Mutational analysis of a minibinder against a Listeria DUF2481 domain-containing protein

The binder covers a mostly helical surface of the Listeria DUF2481 domain-containing protein, where hydrophobic side chains lie among charged and polar ones. All structures and binding outcomes described here come from computation rather than measurement.

Target sequence: MEVLEMTEKVLEITENKERQREIISYLINENLPFADRKVLQKELNDLMNTNTEEKMRTWMKKEARAIVGNRNWENMNIIEFVKLRHAGLTQSEIADFFNVSKSKMDNFVAIRENRSYYRKNFVYDLHRIARENWTDK

Starting binder sequence: SAVTALAIFIAQQADKIREKIERNRNLSRAERNLKALIRIVRKILRTEPLTPEQRQRLEEILRELKRLLEEAREKRREQERRRR

The 84-residue binder initially meets the target through helix 1, helix 2 and the loop between them, mainly along the stretch from target Val123 to Asp136. Each step mutates the incumbent, the best design so far, and is compared with it.

Step 1. The A2V variant's predicted affinity for the target is maintained. Binder Ala2, at the start of helix 1, has no steady contact, and valine only grazes target Tyr117 and Asn121. The added bulk probably buries too little surface to matter, and the starting design remains the incumbent.

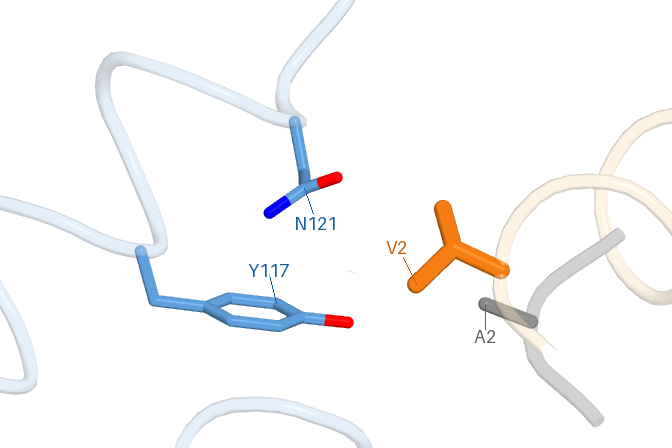
Close-up of A2V near target Tyr117 and Asn121, with the old side chain gray, the new one orange and target residues blue. Dashes in these pictures mark polar contacts in a single prediction; the text counts only contacts that most of the models share.

Step 2. N33T seems to diminish predicted affinity sharply. Binder Asn33, in helix 2, hydrogen bonds to target Arg128 and Glu132 and rests against Ile129, whereas the threonine variant cannot be placed confidently on the target. The shorter, branched side chain probably cannot reproduce the amide's bonds. Asn33 stays.

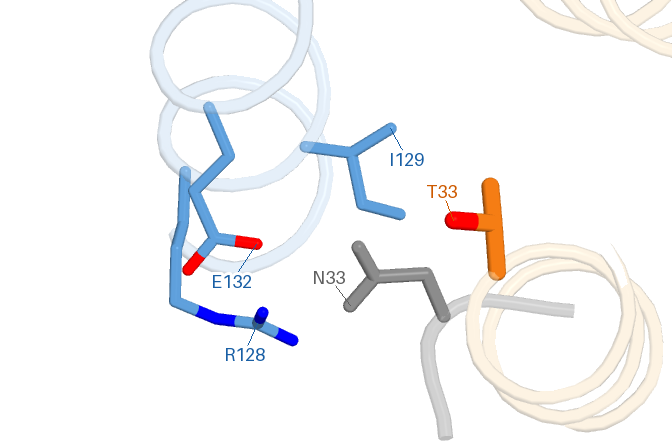
N33T with target Arg128, Ile129 and Glu132.

Step 3. Modelled binding, given F9L and R39K, stays level. In helix 1, binder Phe9 lies against target Lys83, while leucine meets His86 and Leu126 instead. In helix 2, lysine loses the faint contact of binder Arg39 with target Asp125. One set of packing contacts may substitute for another, and neither mutation is kept.

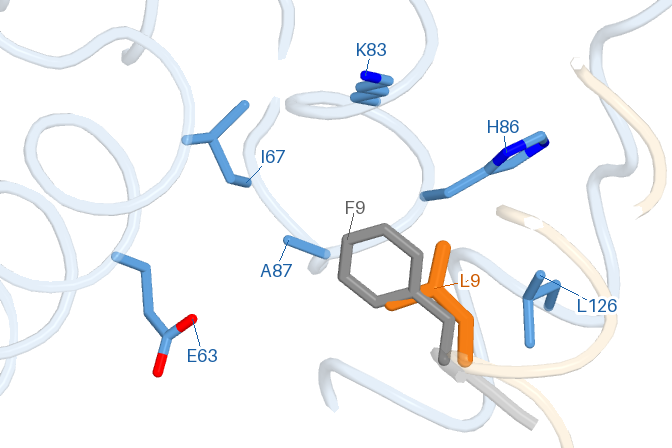
F9L with target Lys83, His86, Ala87 and Leu126.

Step 4. The K20T variant's computed affinity is essentially unchanged. Binder Lys20, in helix 1, leans on target Asp136, which threonine scarcely reaches. Elsewhere, binder Phe9 gains target Ala87 and binder Gln13 loses Ile129. The lysine contact appears dispensable, but the incumbent stands.

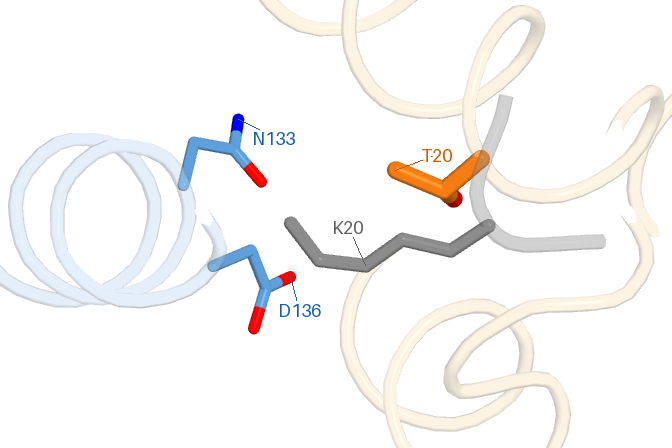
K20T with target Asn133 and Asp136.

Step 5. A36S with L37P seems to weaken predicted binding greatly. In helix 2, serine keeps the contact of binder Ala36 with target Asp125 and adds a hydrogen bond, while proline, like binder Leu37, touches target Ile129. Binder Gln13 loses Ile129, but the contacts hardly explain so large a drop. Proline may distort the helix, although its effect is not isolated. Both are discarded.

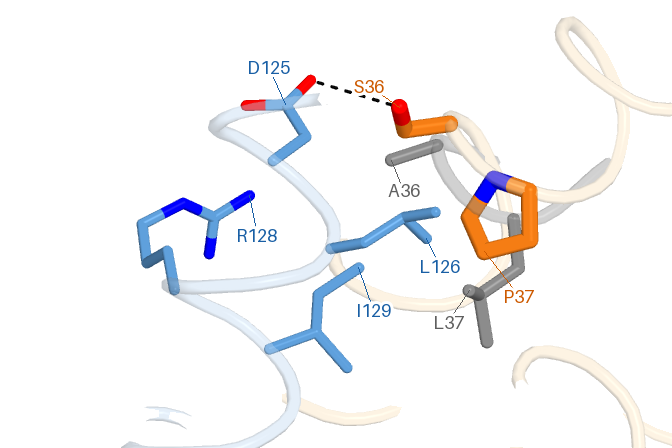
A36S and L37P with target Asp125, Leu126, Arg128 and Ile129.

Step 6. Predicted binding, given K20I and E48R, rises. Isoleucine gives up the contact of binder Lys20 with target Asp136 and just brushes Asn133. In the loop after helix 2, binder Glu48 has no steady partner, whereas arginine hydrogen bonds to target Asn121 and lies along Lys120, despite their like charges. Binder Phe9 also gains target Ala87, and binder Ile10 gains Leu126. The new loop contacts are a plausible cause, though this pair cannot establish that. The double mutant becomes the incumbent.

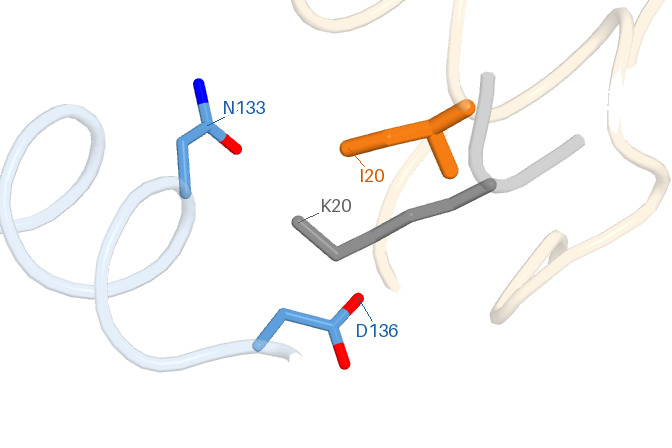
K20I with target Asn133 and Asp136.

Step 7. The R25M variant's expected affinity is maintained. Binder Arg25, in the loop between helices 1 and 2, hydrogen bonds to the backbone of target Lys137, while methionine only skims Asp136. A bond to the potentially mobile end of the target chain may be worth little. The mutation is not adopted.

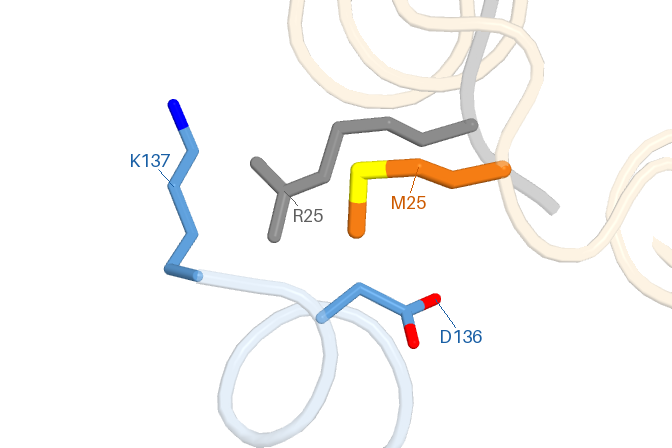
R25M with target Asp136 and Lys137.

Step 8. R48K seems to diminish modelled affinity. Lysine loses the hydrogen bond from binder Arg48 to target Asn121 and retains only a marginal contact with Lys120. A salt bridge between binder Arg39 and target Asp125 also disappears. Positive charge alone is evidently insufficient, which suggests that arginine's reach and hydrogen-bonding guanidinium group matter. Arg48 stays.

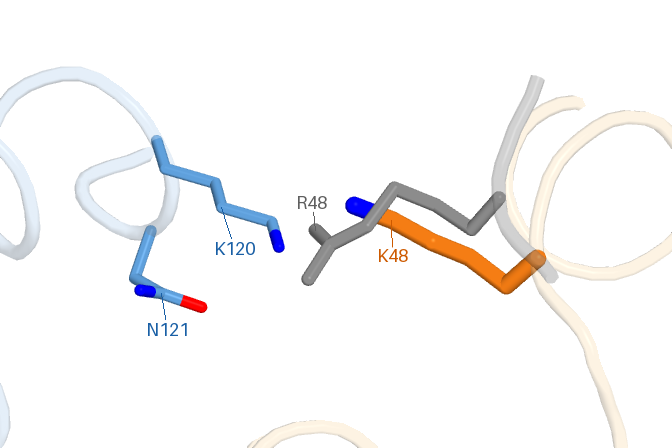
R48K with target Lys120 and Asn121.

Step 9. Computed binding, given F9Y and R29Y, drops steeply. In the incumbent, binder Phe9 sits among target His86, Ala87, Leu126 and Ala130, and binder Arg29, in helix 2, forms a salt bridge with Asp136. The variant has no reliable bound arrangement. An added hydroxyl may crowd the first site, and tyrosine cannot supply the charge at the second, but either or both could be responsible. Neither is retained.

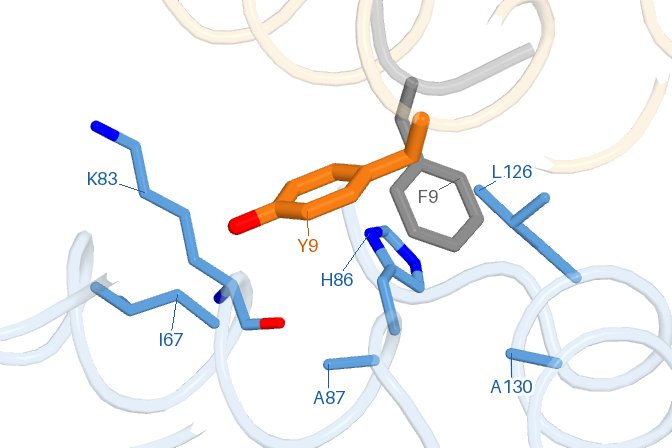
F9Y with target His86, Ala87, Leu126 and Ala130.

Step 10. With L6N and N26I, the variant's predicted affinity decreases greatly. Binder Leu6, in helix 1, lightly touches target His86, Asn121, Val123 and Leu126, and asparagine keeps all but Val123. In the loop, isoleucine loses the hydrogen bond from binder Asn26 to target Asp136. Binder Ala2 gains target Asn121. Placing a polar group near hydrophobic residues and removing a hydrogen bond could both be costly. The incumbent is unchanged.

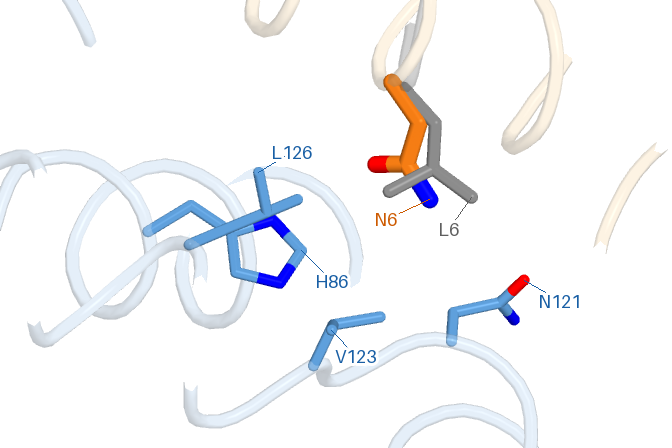
L6N with target His86, Asn121, Val123 and Leu126.

Step 11. I10Y with K16N, both in helix 1, seems to lower predicted affinity. Tyrosine preserves the contact of binder Ile10 with target Leu126, and asparagine trades the light touch of binder Lys16 on target Asn133 for a hydrogen bond to Lys137. Other contacts form, including a hydrogen bond from binder Gln12 to target Glu63. However, binder Phe9 leaves target His86 and Ala87, and binder Asn26 loses its bond to Asp136. Helix 1 may shift unfavorably, and the pair is dropped.

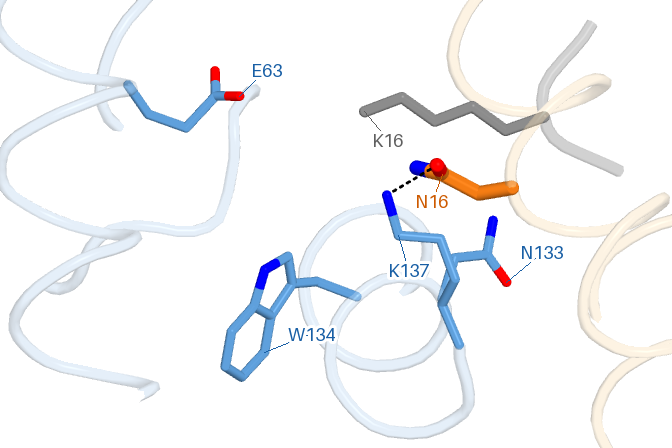
K16N with target Glu63, Asn133 and Lys137.

Step 12. Modelled binding, given A2P and A36M, falls. Proline adds target Asn121 to the Tyr117 contact of binder Ala2. Methionine presses against target Asp125 and Ile129, where binder Ala36 only grazes Arg128 and Ile129. Binder Arg39 loses its salt bridge to target Asp125, possibly because methionine crowds it, and binder Arg48 moves away from Lys120. The extra packing does not appear to compensate, so both alanines stay.

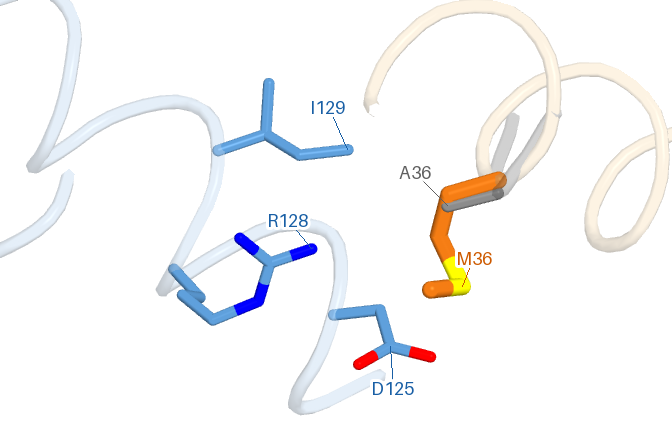
A36M with target Asp125, Arg128 and Ile129.

Step 13. With A2K and R39N, the variant's computed affinity decreases. Lysine touches target Tyr117 as binder Ala2 does, but the short, neutral asparagine cannot replace the salt bridge from binder Arg39 to target Asp125. Binder Arg48 also loses its hydrogen bond to target Asn121. These polar losses may account for the decline, without showing which mutation causes it. Neither is carried forward.

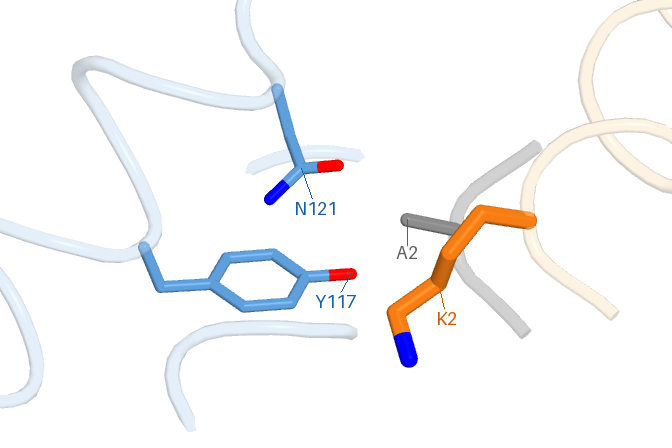
A2K with target Tyr117 and Asn121.

Step 14. A5D with Q12K seems to enhance predicted affinity. In helix 1, binder Ala5 hardly meets target Lys83, whereas aspartate lies against it and forms a salt bridge. Binder Gln12 has no steady partner, whereas lysine pairs with target Glu63. Binder Phe9 exchanges target Leu126 for Lys83, and binder Ile40 gains Asp125. Complementary charges probably explain the gain, although their separate shares are unknown. Both mutations enter the incumbent.

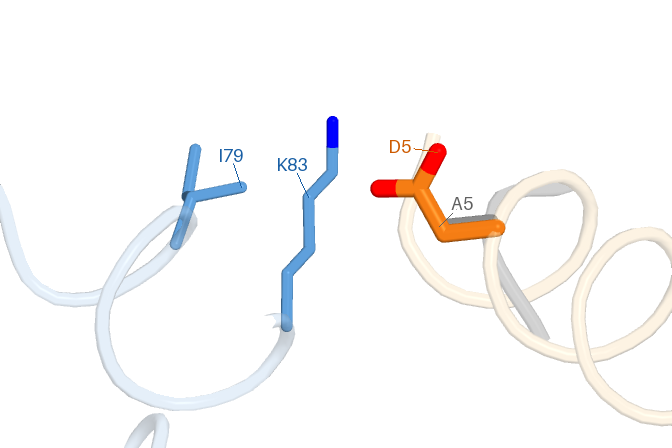
A5D with target Ile79 and Lys83.

Step 15. Expected binding, given I20K, stays level. The restored binder lysine forms a salt bridge with target Asp136, replacing the slight contact of Ile20 with Asn133. An exposed ion pair may barely repay the cost of shedding water. As in step 4, position 20 appears tolerant, and Ile20 remains.

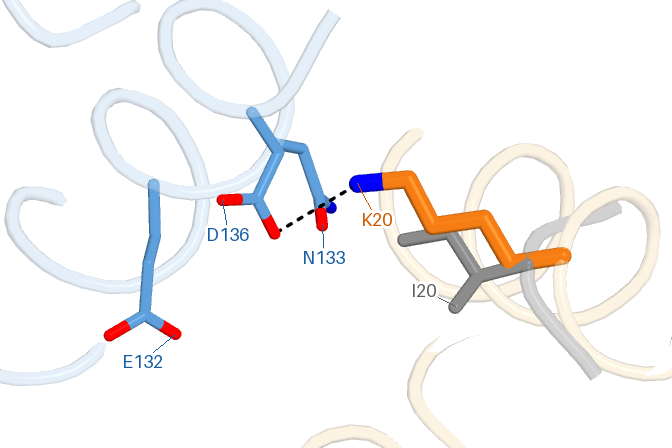
I20K with target Glu132, Asn133 and Asp136.

Step 16. With I20K and R48E, the variant's predicted affinity decreases. Binder Lys20 now touches target Asp136 and hydrogen bonds to the backbone of Asn133, but glutamate loses the bond from binder Arg48 to target Asn121 and finds no steady partner. Binder Arg29 gains a salt bridge to target Glu132, while binder Ile40 loses Asp125. Because I20K alone is neutral, the decline points to R48E and supports arginine as the source of the gain in step 6. The incumbent holds.

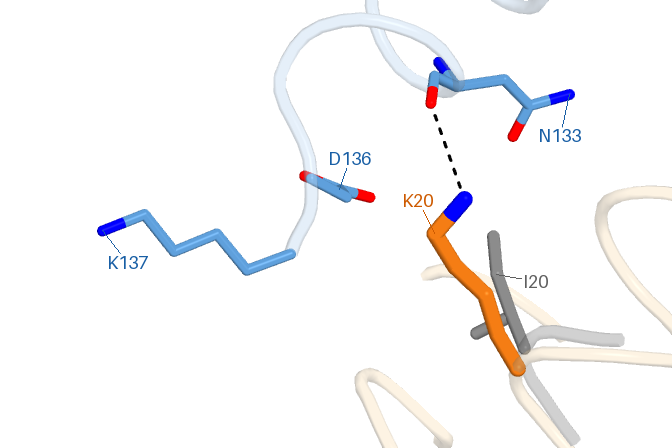
I20K with target Asn133, Asp136 and Lys137.

Step 17. I10E with L37F seems to diminish modelled affinity severely. Glutamate abandons the contact of binder Ile10 with target Leu126, while phenylalanine reaches Leu126 as well as Ile129, the partner of binder Leu37. Binder Leu6 and Phe9 also settle against Leu126, but binder Asp5 and Phe9 lose packing with target Lys83, and binder Arg48 loses its bond to Asn121. A charge beside the hydrophobic patch, a bulky ring, or both may displace the helices. The pair is discarded.

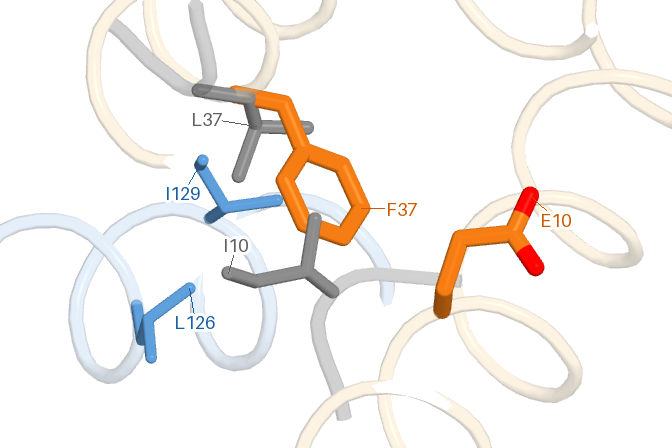
L37F and I10E with target Leu126 and Ile129.

Step 18. Computed binding, given Q13V and R48S, drops. In helix 1, valine keeps the contact of binder Gln13 with target Ile129 but loses Ala130 and the hydrogen bond to Asn133. Serine makes none of the contacts of binder Arg48, and binder Phe9 shifts from target Lys83 to Leu126. Both new side chains are probably too short to reach the original polar partners, and neither is kept.

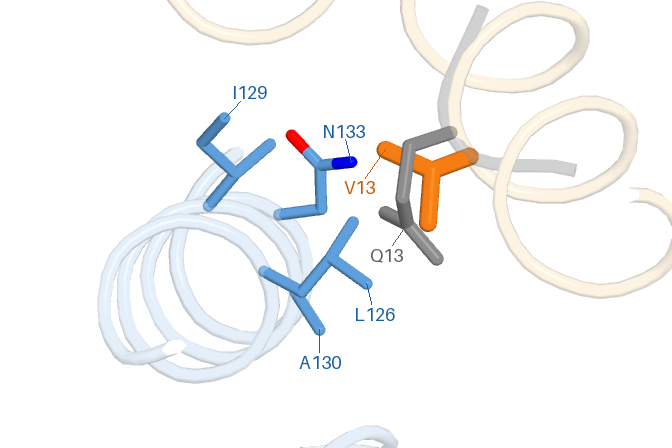
Q13V with target Leu126, Ile129, Ala130 and Asn133.

Step 19. The F9A variant's predicted affinity increases. Binder Phe9 lies against target Lys83, His86 and Ala87, whereas alanine only brushes His86 and Leu126. The lost contacts do not explain the gain. Removing the ring may let helix 1 seat more comfortably, a benefit not seen with leucine in step 3, in a different background. F9A is retained.

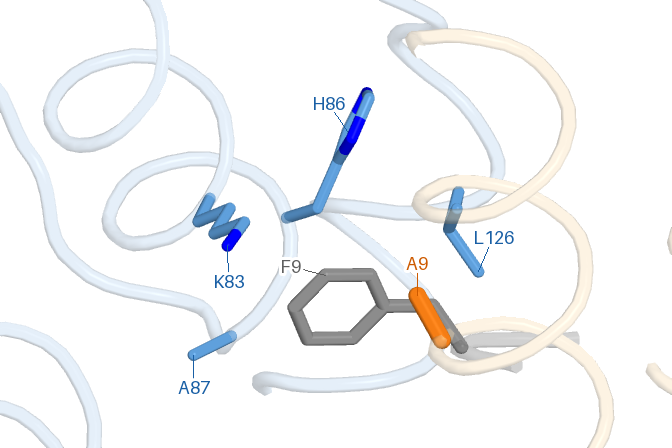
F9A with target Lys83, His86, Ala87 and Leu126.

The best design overall carries A5D, F9A, Q12K, K20I and E48R, and is predicted to bind far better than the starting design, with a confidently modelled interface.

Final binder sequence: SAVTDLAIAIAKQADKIREIIERNRNLSRAERNLKALIRIVRKILRTRPLTPEQRQRLEEILRELKRLLEEAREKRREQERRRR

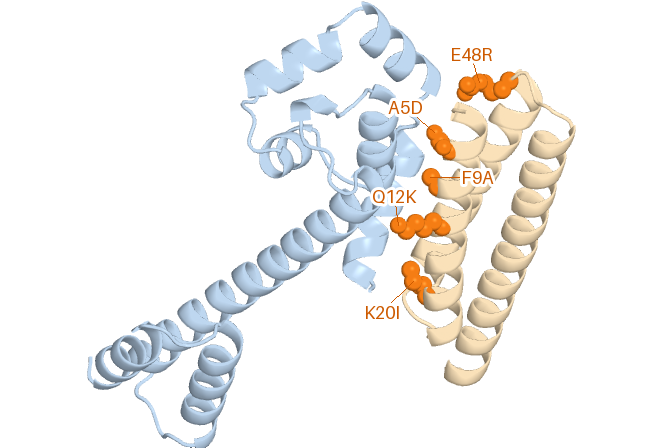
The final complex, with the target pale blue, the binder pale orange and side chains that differ from the start shown as orange spheres.

The predictions favor a binder that covers the hydrophobic patch of target Val123, Leu126 and Ile129 with aliphatic side chains, here binder Ile10, Leu37 and Ile40, and surrounds it with well-matched polar groups. The clearest single-mutation evidence supports binder Asn33 bonding to target Arg128 and Glu132, binder Arg48 reaching target Asn121, and a small residue at binder position 9. Binder Asp5 and Lys12 are favored as a pair, opposite target Lys83 and Glu63. Binder Gln13 at target Asn133 and binder Arg29 at Asp136 also appear worth keeping, though each is changed only alongside another mutation. Binder positions 2, 20 and 25 tolerate the single substitutions tried.

The predictions disfavor threonine at binder position 33 and shorter side chains at 48. With less certainty, because the evidence comes from pairs, they also disfavor proline within helix 2, polar or charged residues at 6 and 10, extra bulk at 36 and 37, and loss of the polar contacts at 26 and 39.